Designing an antibody Fv against 5-oxoprolinase

Target, 5-oxoprolinase from Sphingobacterium (possibly one domain): MSTILHLSTHLQEQFNNYSIPELITFNNDIVESDGWGTTRSTFRNAILKALAKKGIDLSPIISKEDGFSSIQIVKVRLENNALVPLRVLSNA

Starting Fv, numbered sequentially along each chain: VH: EVQLVESGGGLVQPGGSLRLSCAASGFTFSDSWMHWVRQAPGKGLEWVASIDPSDGSTSYADSVKGRFTISADTSKNTAYLQMNSLRAEDTAVYYCARSRDLLDSDPFLEYFDYWGQGTLVTVSS VL: DIQMTQSPSSLSASVGDRVTITCRASQSILNALAWYQQKPGSAPSLLIYSASTLASGVPSRFSGSRSGTDFTLTISSLQPEDFATYYCQQGRRFVRITFGQGTKVEIK

Modelled complex:
């Protein structure tokens, strides 16, 4: 019934098993994957929250529009302790 | 007891269509991802498609994208594979499989703990 | 996509032999590696998940290990019922699922 709430709790328990580079890899997998839905959003939100708790600066992927903050759905890399958008490889 | 039973396979001409069914029992259907994996005669395993019944999200192998549609009916505990524009290279035994419940395992791992018996699809003139 | 290169493609061995099958991932998949056994005429069945964890009911003669992107399935003492084809599978969630090419184990 409340599978998403249980999933969020379970993800928090599992974060101790993964490093910052691994969590970044998982964000990039989700962003690149097909079929966006509630489960993917739940995974990504938990990943980003874990990265922030580890001291990573998320501001480069936060957009502010009309008084709202939102998180860009982009692949990232770590630069100077911050998540920055990963440039798309052109002419592929 | 977890059971997955495929049906709907058969002989079809190139360009034709078939719908496969995977009837599931013995677990909470919406808590597991469902998958189709195929095996051409004498060949290895090839992943085809996946669905998360909880939110309806899907993914497809490039070889079938645009021609095959995976779906699920949670009221019937059944996953489906609608196969259109069939080609000779689609000839295979089609297995349905499930991923273990996300809450019972590491959420970043995907592996298939139960498989059906398979249903044969033959695409031939 | 992540390619899984499995070797050997086939091998022959005697009852009691130690058998080793390897898979190499084209990029890091952490521990997201499963091994399946498929007997002729049957569906695959799960042997090992998370690189080294035995599935329920699998005999202790089976084991799995990881060194970086190299993964190994070992059968410590081959039994007649182990005649089968073995597949590795990478399963990092949200990445497209891929299998190794398979290894056919024949009992001499």
């Amino acid at each position: 019934m409340s599978t998403i709430l249980h999933l969020s709790t379970h993800l928090q328990e599992q974060f101790n098993n993964y490093s910052i580079p691994e969590l970044i890899t998982f964000n990039n997998d989700i962003v690149e994957s097909d079929g966006w839905g509630t489960t993917r959003s739940t995974f990504r939100n938990a990943i980003l929250k874990a990265l922030a708790k580890k001291g990573i600066d998320l501001s480069p992927i936060i957009s502010k529009e009309d008084g709202f903050s939102s998180i860009q759905i982009v692949k990232v890399r770590l630069e100077n302790n911050a998540l920055v958008p990963l440039r798309v490889l052109s002419n592929a | 007891e977890v059971q997955l039973v495929e049906s709907g396979g058969g002989l079809v001409q190139p360009g034709g269509s078939l719908r496969l069914s995977c009837a599931a029992s013995g677990f909470t259907f919406s808590d597991s991802w469902m998958h189709w994996v195929r095996q051409a005669p004498g060949k290895g395993l090839e992943w085809v498609a996946s669905i998360d019944p909880s939110d309806g999200s899907t993914s497809y192998a490039d070889s079938v994208k645009g021609r095959f549609t995976i779906s699920a009916d949670t009221s019937k505990n059944t996953a489906y594979l609608q196969m259109n524009s069939l080609r000779a290279e689609d000839t295979a035994v089609y297995y349905c499989a499930r991923s273990r419940d996300l809450l019972d395992s590491d959420p970043f791992l995907e592996y298939f703990d139960y498989w059906g018996q398979g249903t044969l699809v033959t695409v031939s003139s | 996509d992540i390619q899984m290169t499995q070797s050997p493609s086939s091998l022959s061995a005697s009852v009691g032999d130690r058998v080793t099958i390897t898979c190499r991932a084209s990029q890091s998949i952490l521990n997201a590696l499963a091994w399946y056994q498929q007997k002729p005429g049957s569906a695959p069945s799960l042997l090992i998940y998370s690189a080294s964890t035995l599935a329920s009911g699998v005999p202790s003669r089976f084991s799995g290990s990881r060194s970086g992107t190299d993964f190994t399935l070992t059968i410590s003492s081959l039994q007649p019922e182990d005649f089968a084809t073995y597949y590795c599978q990478q399963g990092r969630r949200f990445v497209r699922i891929t299998f190794g090419q398979g290894t056919k184990v024949e009992i001499k």

All structures and binding outcomes here are computed predictions, not measurements.

1. Q: Would F to Y at VH position 108 (CDR-H3), with F to D at VL position 94 (CDR-L3), be predicted to bind better or worse than the parent sequence, the best design so far? A: Far worse. VH F108 packs against target Y18, F26, F43 and I47, and VL F94 against target D29, I30, R40 and F43. The variant cannot be placed reliably. These largely hydrophobic sites may reject a hydroxyl, a charge or both.

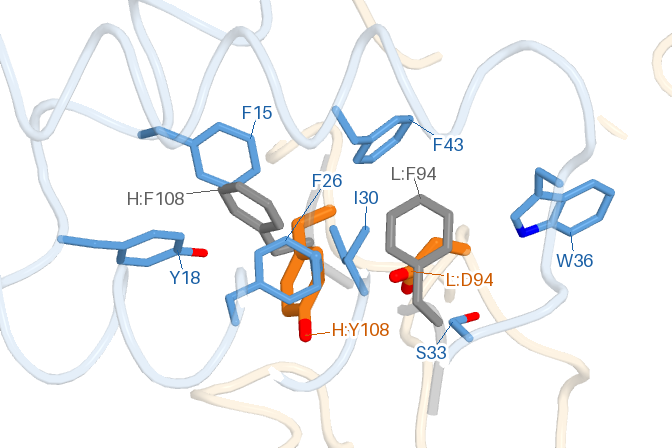
VH F108Y and VL F94D near target F26, I30 and F43, with old side chains gray, new ones orange and target residues blue. Each close-up shows one of several predicted models, with close polar atoms joined by dashes; the discussion ignores those that don't recur across predictions.

2. Q: With F to M at VH position 108 and F to L at VH position 112, both in CDR-H3, is binding predicted to be less or more avid? A: More avid, so this becomes the parent sequence. M108 keeps target Y18, F26 and F43 and trades I47 for F15. Flexible methionine may fit this aromatic pocket better, though position 112, which never steadily touches the target, could also contribute.

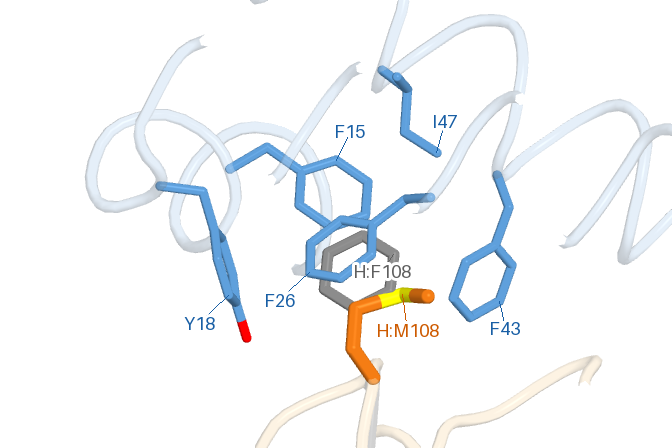
VH F108M among target F15, Y18, F26, F43 and I47.

3. Q: After S to E at VH position 99 and L to F at VH position 103, both in CDR-H3, does predicted binding go down? A: No, it stays about level, and neither replacement is kept. Position 99 has no steady contact either way, and F103 covers the same helical target residues as leucine: H6, L7 and H10.

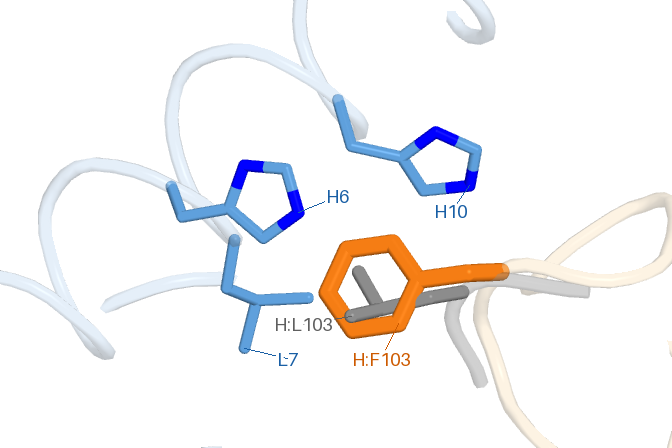
VH L103F beside target H6, L7 and H10.

4. Q: Which better describes L to F at VH position 103 with E to R at VH position 110 (CDR-H3): a stronger predicted binder or a weaker one? A: A weaker one, so the parent sequence stands. F103 adds target T3 and a backbone hydrogen bond to H10, so contacts do not explain the loss. Position 110 makes no steady contact, but its charge reversal might disturb the loop.

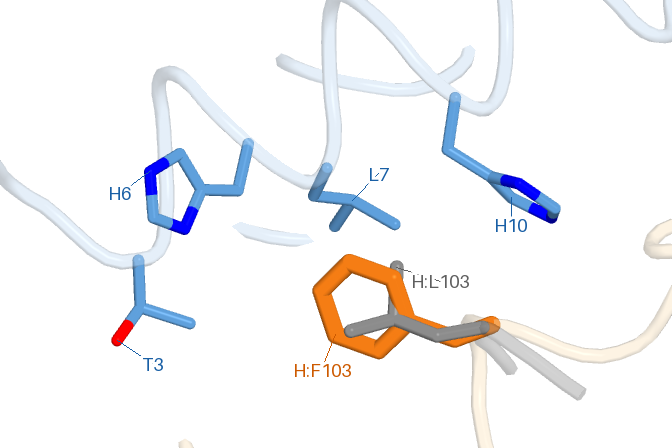
VH L103F with target T3, H6, L7 and H10.

5. Q: Would V to N at VL position 95 and R to H at VL position 96, both in CDR-L3, make modelled binding better or worse? A: Neither; it is about the same, and both are dropped. Hydrogen bonds replace V95's packing on target D29 and R96's salt bridge to target D34. VH P107 gains target F15, while VL F94 loses D29. This acidic edge seems to accept neutral polar partners.

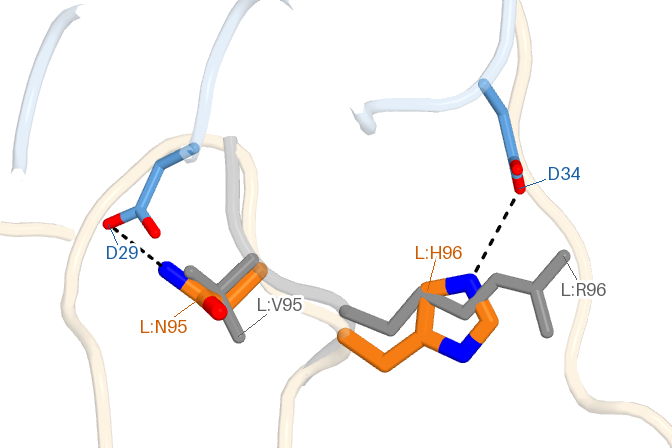
VL V95N and R96H near target D29 and D34.

6. Q: Do L to I at VH position 103 and P to G at VH position 107 (CDR-H3) give less or more avid predicted binding? A: Less avid, and neither is kept. I103 loses target H10. P107 packs on target L11, Q14 and F43, whereas glycine only grazes L11 and F43. Removing proline probably both empties space and loosens the loop.

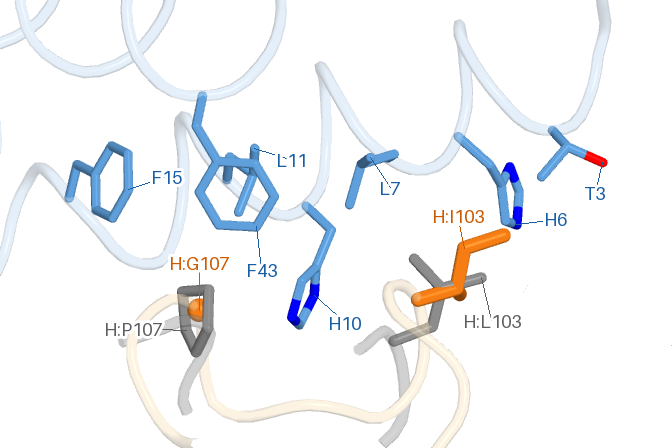
VH L103I and P107G near target H6, L7, H10, L11 and F43.

7. Q: Does expected binding fall after D to S at VH position 52 (CDR-H2) and L to F at VL position 30 (CDR-L1)? A: No, it holds about level, and the parent sequence stays. S52 gives up aspartate's hydrogen bond to target T39. F30 keeps target E22 and exchanges F26 for T25, while VH P107 gains F15. A loss and a gain may be cancelling.

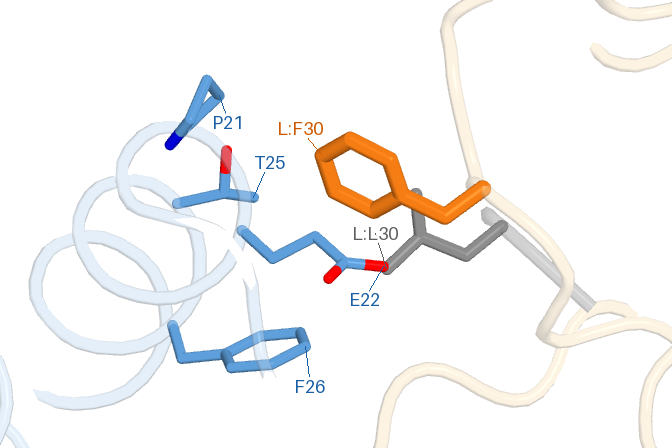
VL L30F near target P21, E22, T25 and F26.

8. Q: Is the variant with S to Y at VH positions 59 (CDR-H2) and 105 (CDR-H3) a stronger or weaker predicted binder? A: A weaker one, so it is set aside. Position 59 leaves target D34 to pack against and hydrogen-bond with R40, while 105 keeps its backbone bond to target H10. VL F94 loses target D29, hinting that the added bulk shifts neighbouring packing.

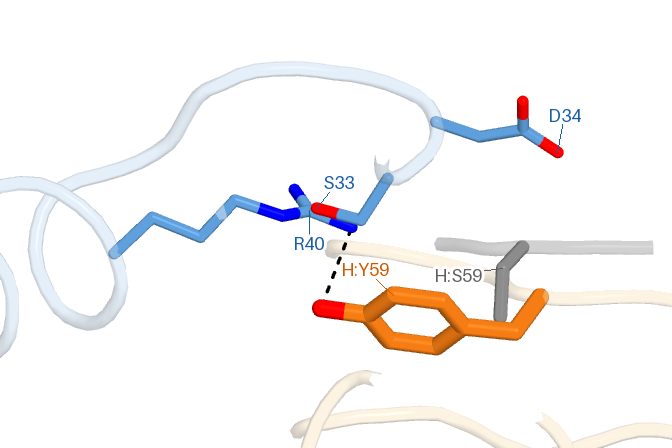
VH S59Y near target S33, D34 and R40.

9. Q: Would R to Y at VL position 92 and R to L at VL position 93, both in CDR-L3, be expected to bind better or worse? A: Far worse, and both are discarded. R92 forms a salt bridge with target D29, and R93 lies against target F43. The variant has no dependable modelled placement. Removing two positive charges near an acidic patch is a plausible cause, though neither is tested alone.

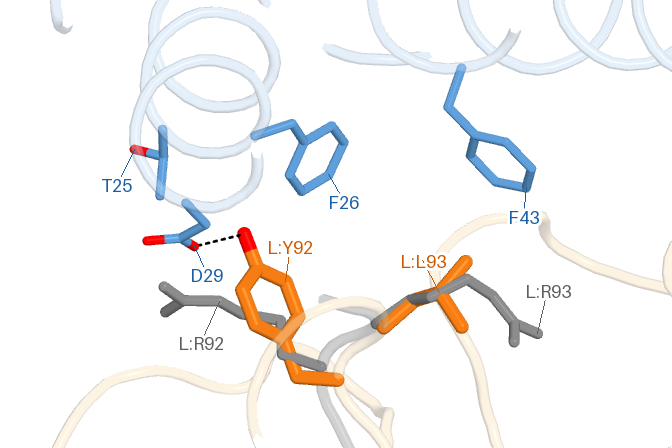
VL R92Y and R93L near target T25, F26, D29 and F43.

10. Q: With L to F at VL position 30 and R to K at VL position 96, is modelled binding less or more avid? A: More avid, and this becomes the parent sequence. F30 adds target T25 to leucine's E22 and F26, perhaps because a ring covers more of that helix. K96 hardly reaches target D34, so arginine's salt bridge appears dispensable.

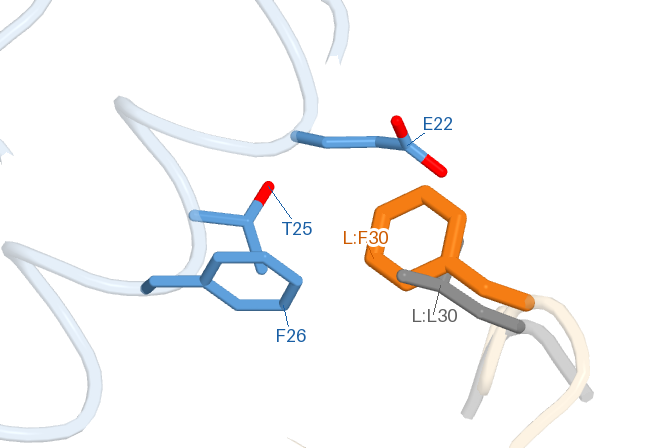
VL L30F against target E22, T25 and F26.

11. Q: After S to E at VH position 99 and I to P at VL position 97 (CDR-L3), does predicted binding decline? A: No, it stays about level, and neither is adopted. Neither position steadily touches the target, before or after. VH D106 and P107 gain packing on target Y18 and H10, while VH S54 loses target T39 and VL R93 loses F43, possibly an even trade.

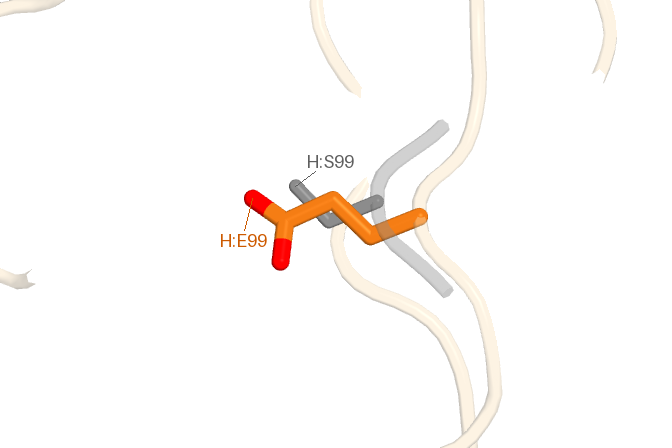
VH S99E, with no target residue close enough to draw.

12. Q: Do S to Q at VH position 57 (CDR-H2) and F to Q at VL position 30 make a stronger or weaker predicted binder? A: A weaker one, so the parent sequence remains. Q57 trades serine's hydrogen bond to target R40 for packing on the G35, W36 and G37 loop. Q30 keeps target E22 but loses T25 and F26, and VH M108 loses Y18. The lost bond and reduced hydrophobic cover could both matter.

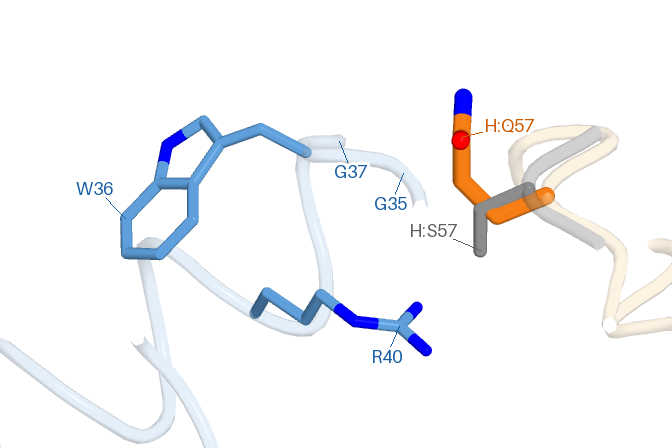
VH S57Q near target G35, W36, G37 and R40.

13. Q: Would D to N at VH position 31 (CDR-H1), with L to F at VH position 103, make computed binding better or worse? A: Better, and both enter the parent sequence. N31 loses a hydrogen bond to the target S2 backbone, and F103 keeps target H6, L7 and H10 but drops S2. VH L102 loses target L7, and VH S105 its bond to H10. These contacts do not explain the gain, and steps 3 and 4 caution against crediting phenylalanine alone.

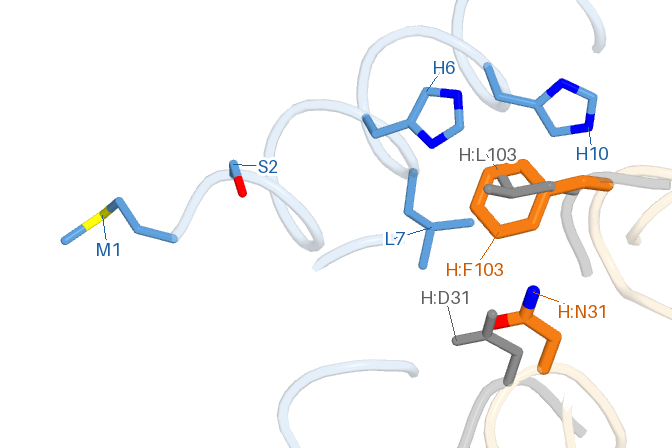
VH L103F and D31N near target S2, H6, L7 and H10.

14. Q: With F to L at both VH position 103 and VL position 30, is predicted binding less or more avid? A: Less avid, so both phenylalanines stay. L103 touches the same target H6, L7 and H10, while L30 keeps target E22 and swaps T25 for F26. At least one ring seems useful, perhaps for its broader surface.

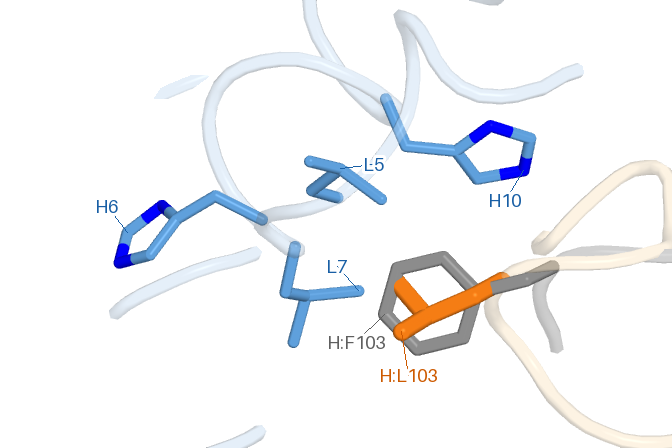
VH F103L beside target L5, H6, L7 and H10.

15. Q: Does modelled binding drop after P to V at VH position 53 (CDR-H2) and E to R at VH position 110? A: Yes, it drops, and neither is kept. Neither position has steady target contacts, and VH D55 and L102 even gain contacts with target T39 and L7. Altered loop shape or charge is a possible cause; R110 also appears in the weaker variant of step 4.

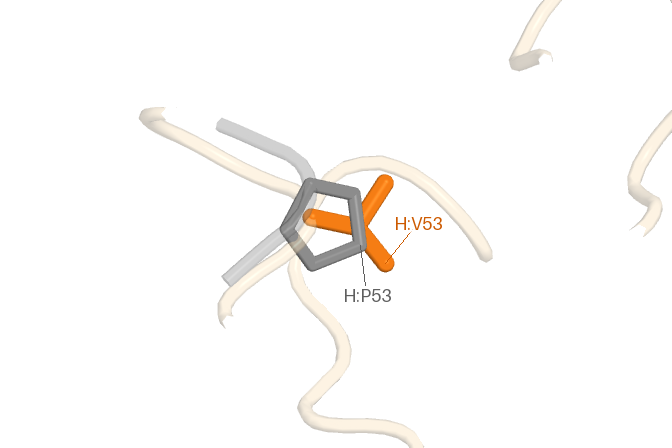
VH P53V, with no target residue near enough to show.

16. Q: Which describes F to L at VH position 103 with P to F at VH position 107: stronger or weaker predicted binding? A: Weaker, leaving the parent sequence unchanged. L103 exchanges packing on target H10 for a backbone hydrogen bond. F107 adds H10 to proline's target L11, Q14, F15 and F43, while VL R93 loses F43. With step 6, this suggests that proline's compact rigidity matters, although position 103 changes both times.

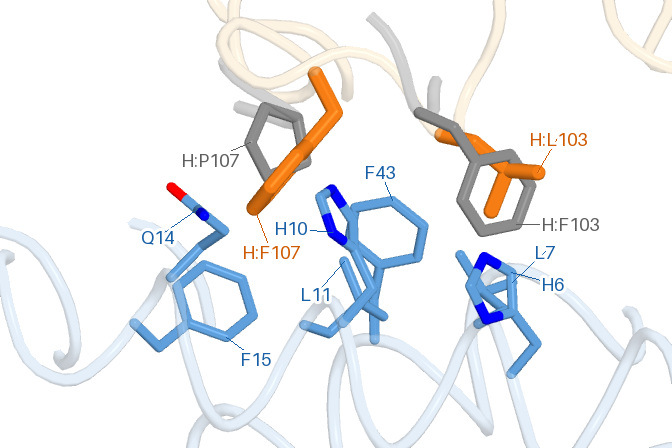
VH P107F and F103L near target H10, L11, Q14, F15 and F43.

The best design comes from step 13 and is predicted to bind far better than the start, with moderate confidence in its interface. It carries VH N31, F103, M108 and L112, and VL F30 and K96.

Final sequence: VH: EVQLVESGGGLVQPGGSLRLSCAASGFTFSNSWMHWVRQAPGKGLEWVASIDPSDGSTSYADSVKGRFTISADTSKNTAYLQMNSLRAEDTAVYYCARSRDLFDSDPMLEYLDYWGQGTLVTVSS VL: DIQMTQSPSSLSASVGDRVTITCRASQSIFNALAWYQQKPGSAPSLLIYSASTLASGVPSRFSGSRSGTDFTLTISSLQPEDFATYYCQQGRRFVKITFGQGTKVEIK

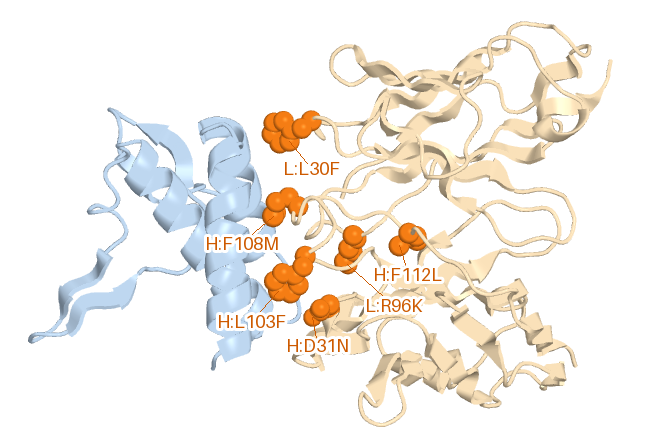
The final complex, with the target pale blue, the binder pale orange and side chains differing from the start as orange spheres.

The predictions favor hydrophobic cover around target F43: methionine at VH 108, proline at VH 107 and phenylalanine at VL 94. They also favor rings at VH 103, against target H6, L7 and H10, and at VL 30, against target E22 and T25. Around these, the best design pairs VL R92 with target D29 and VH K65 with target D34, lays VL R93 on target F43, and uses small polar VH residues 52, 54, 55 and 57 to hydrogen-bond along target G35 to R40. VL 96 appears tolerant.

The predictions disfavor polar replacements in the hydrophobic centre, removing VL R92 and R93 together, bulkier residues at VH 57, 59 or 105, replacing VH P53 or P107, and arginine at VH 110. Every step changes two residues, so each single-position preference remains an inference.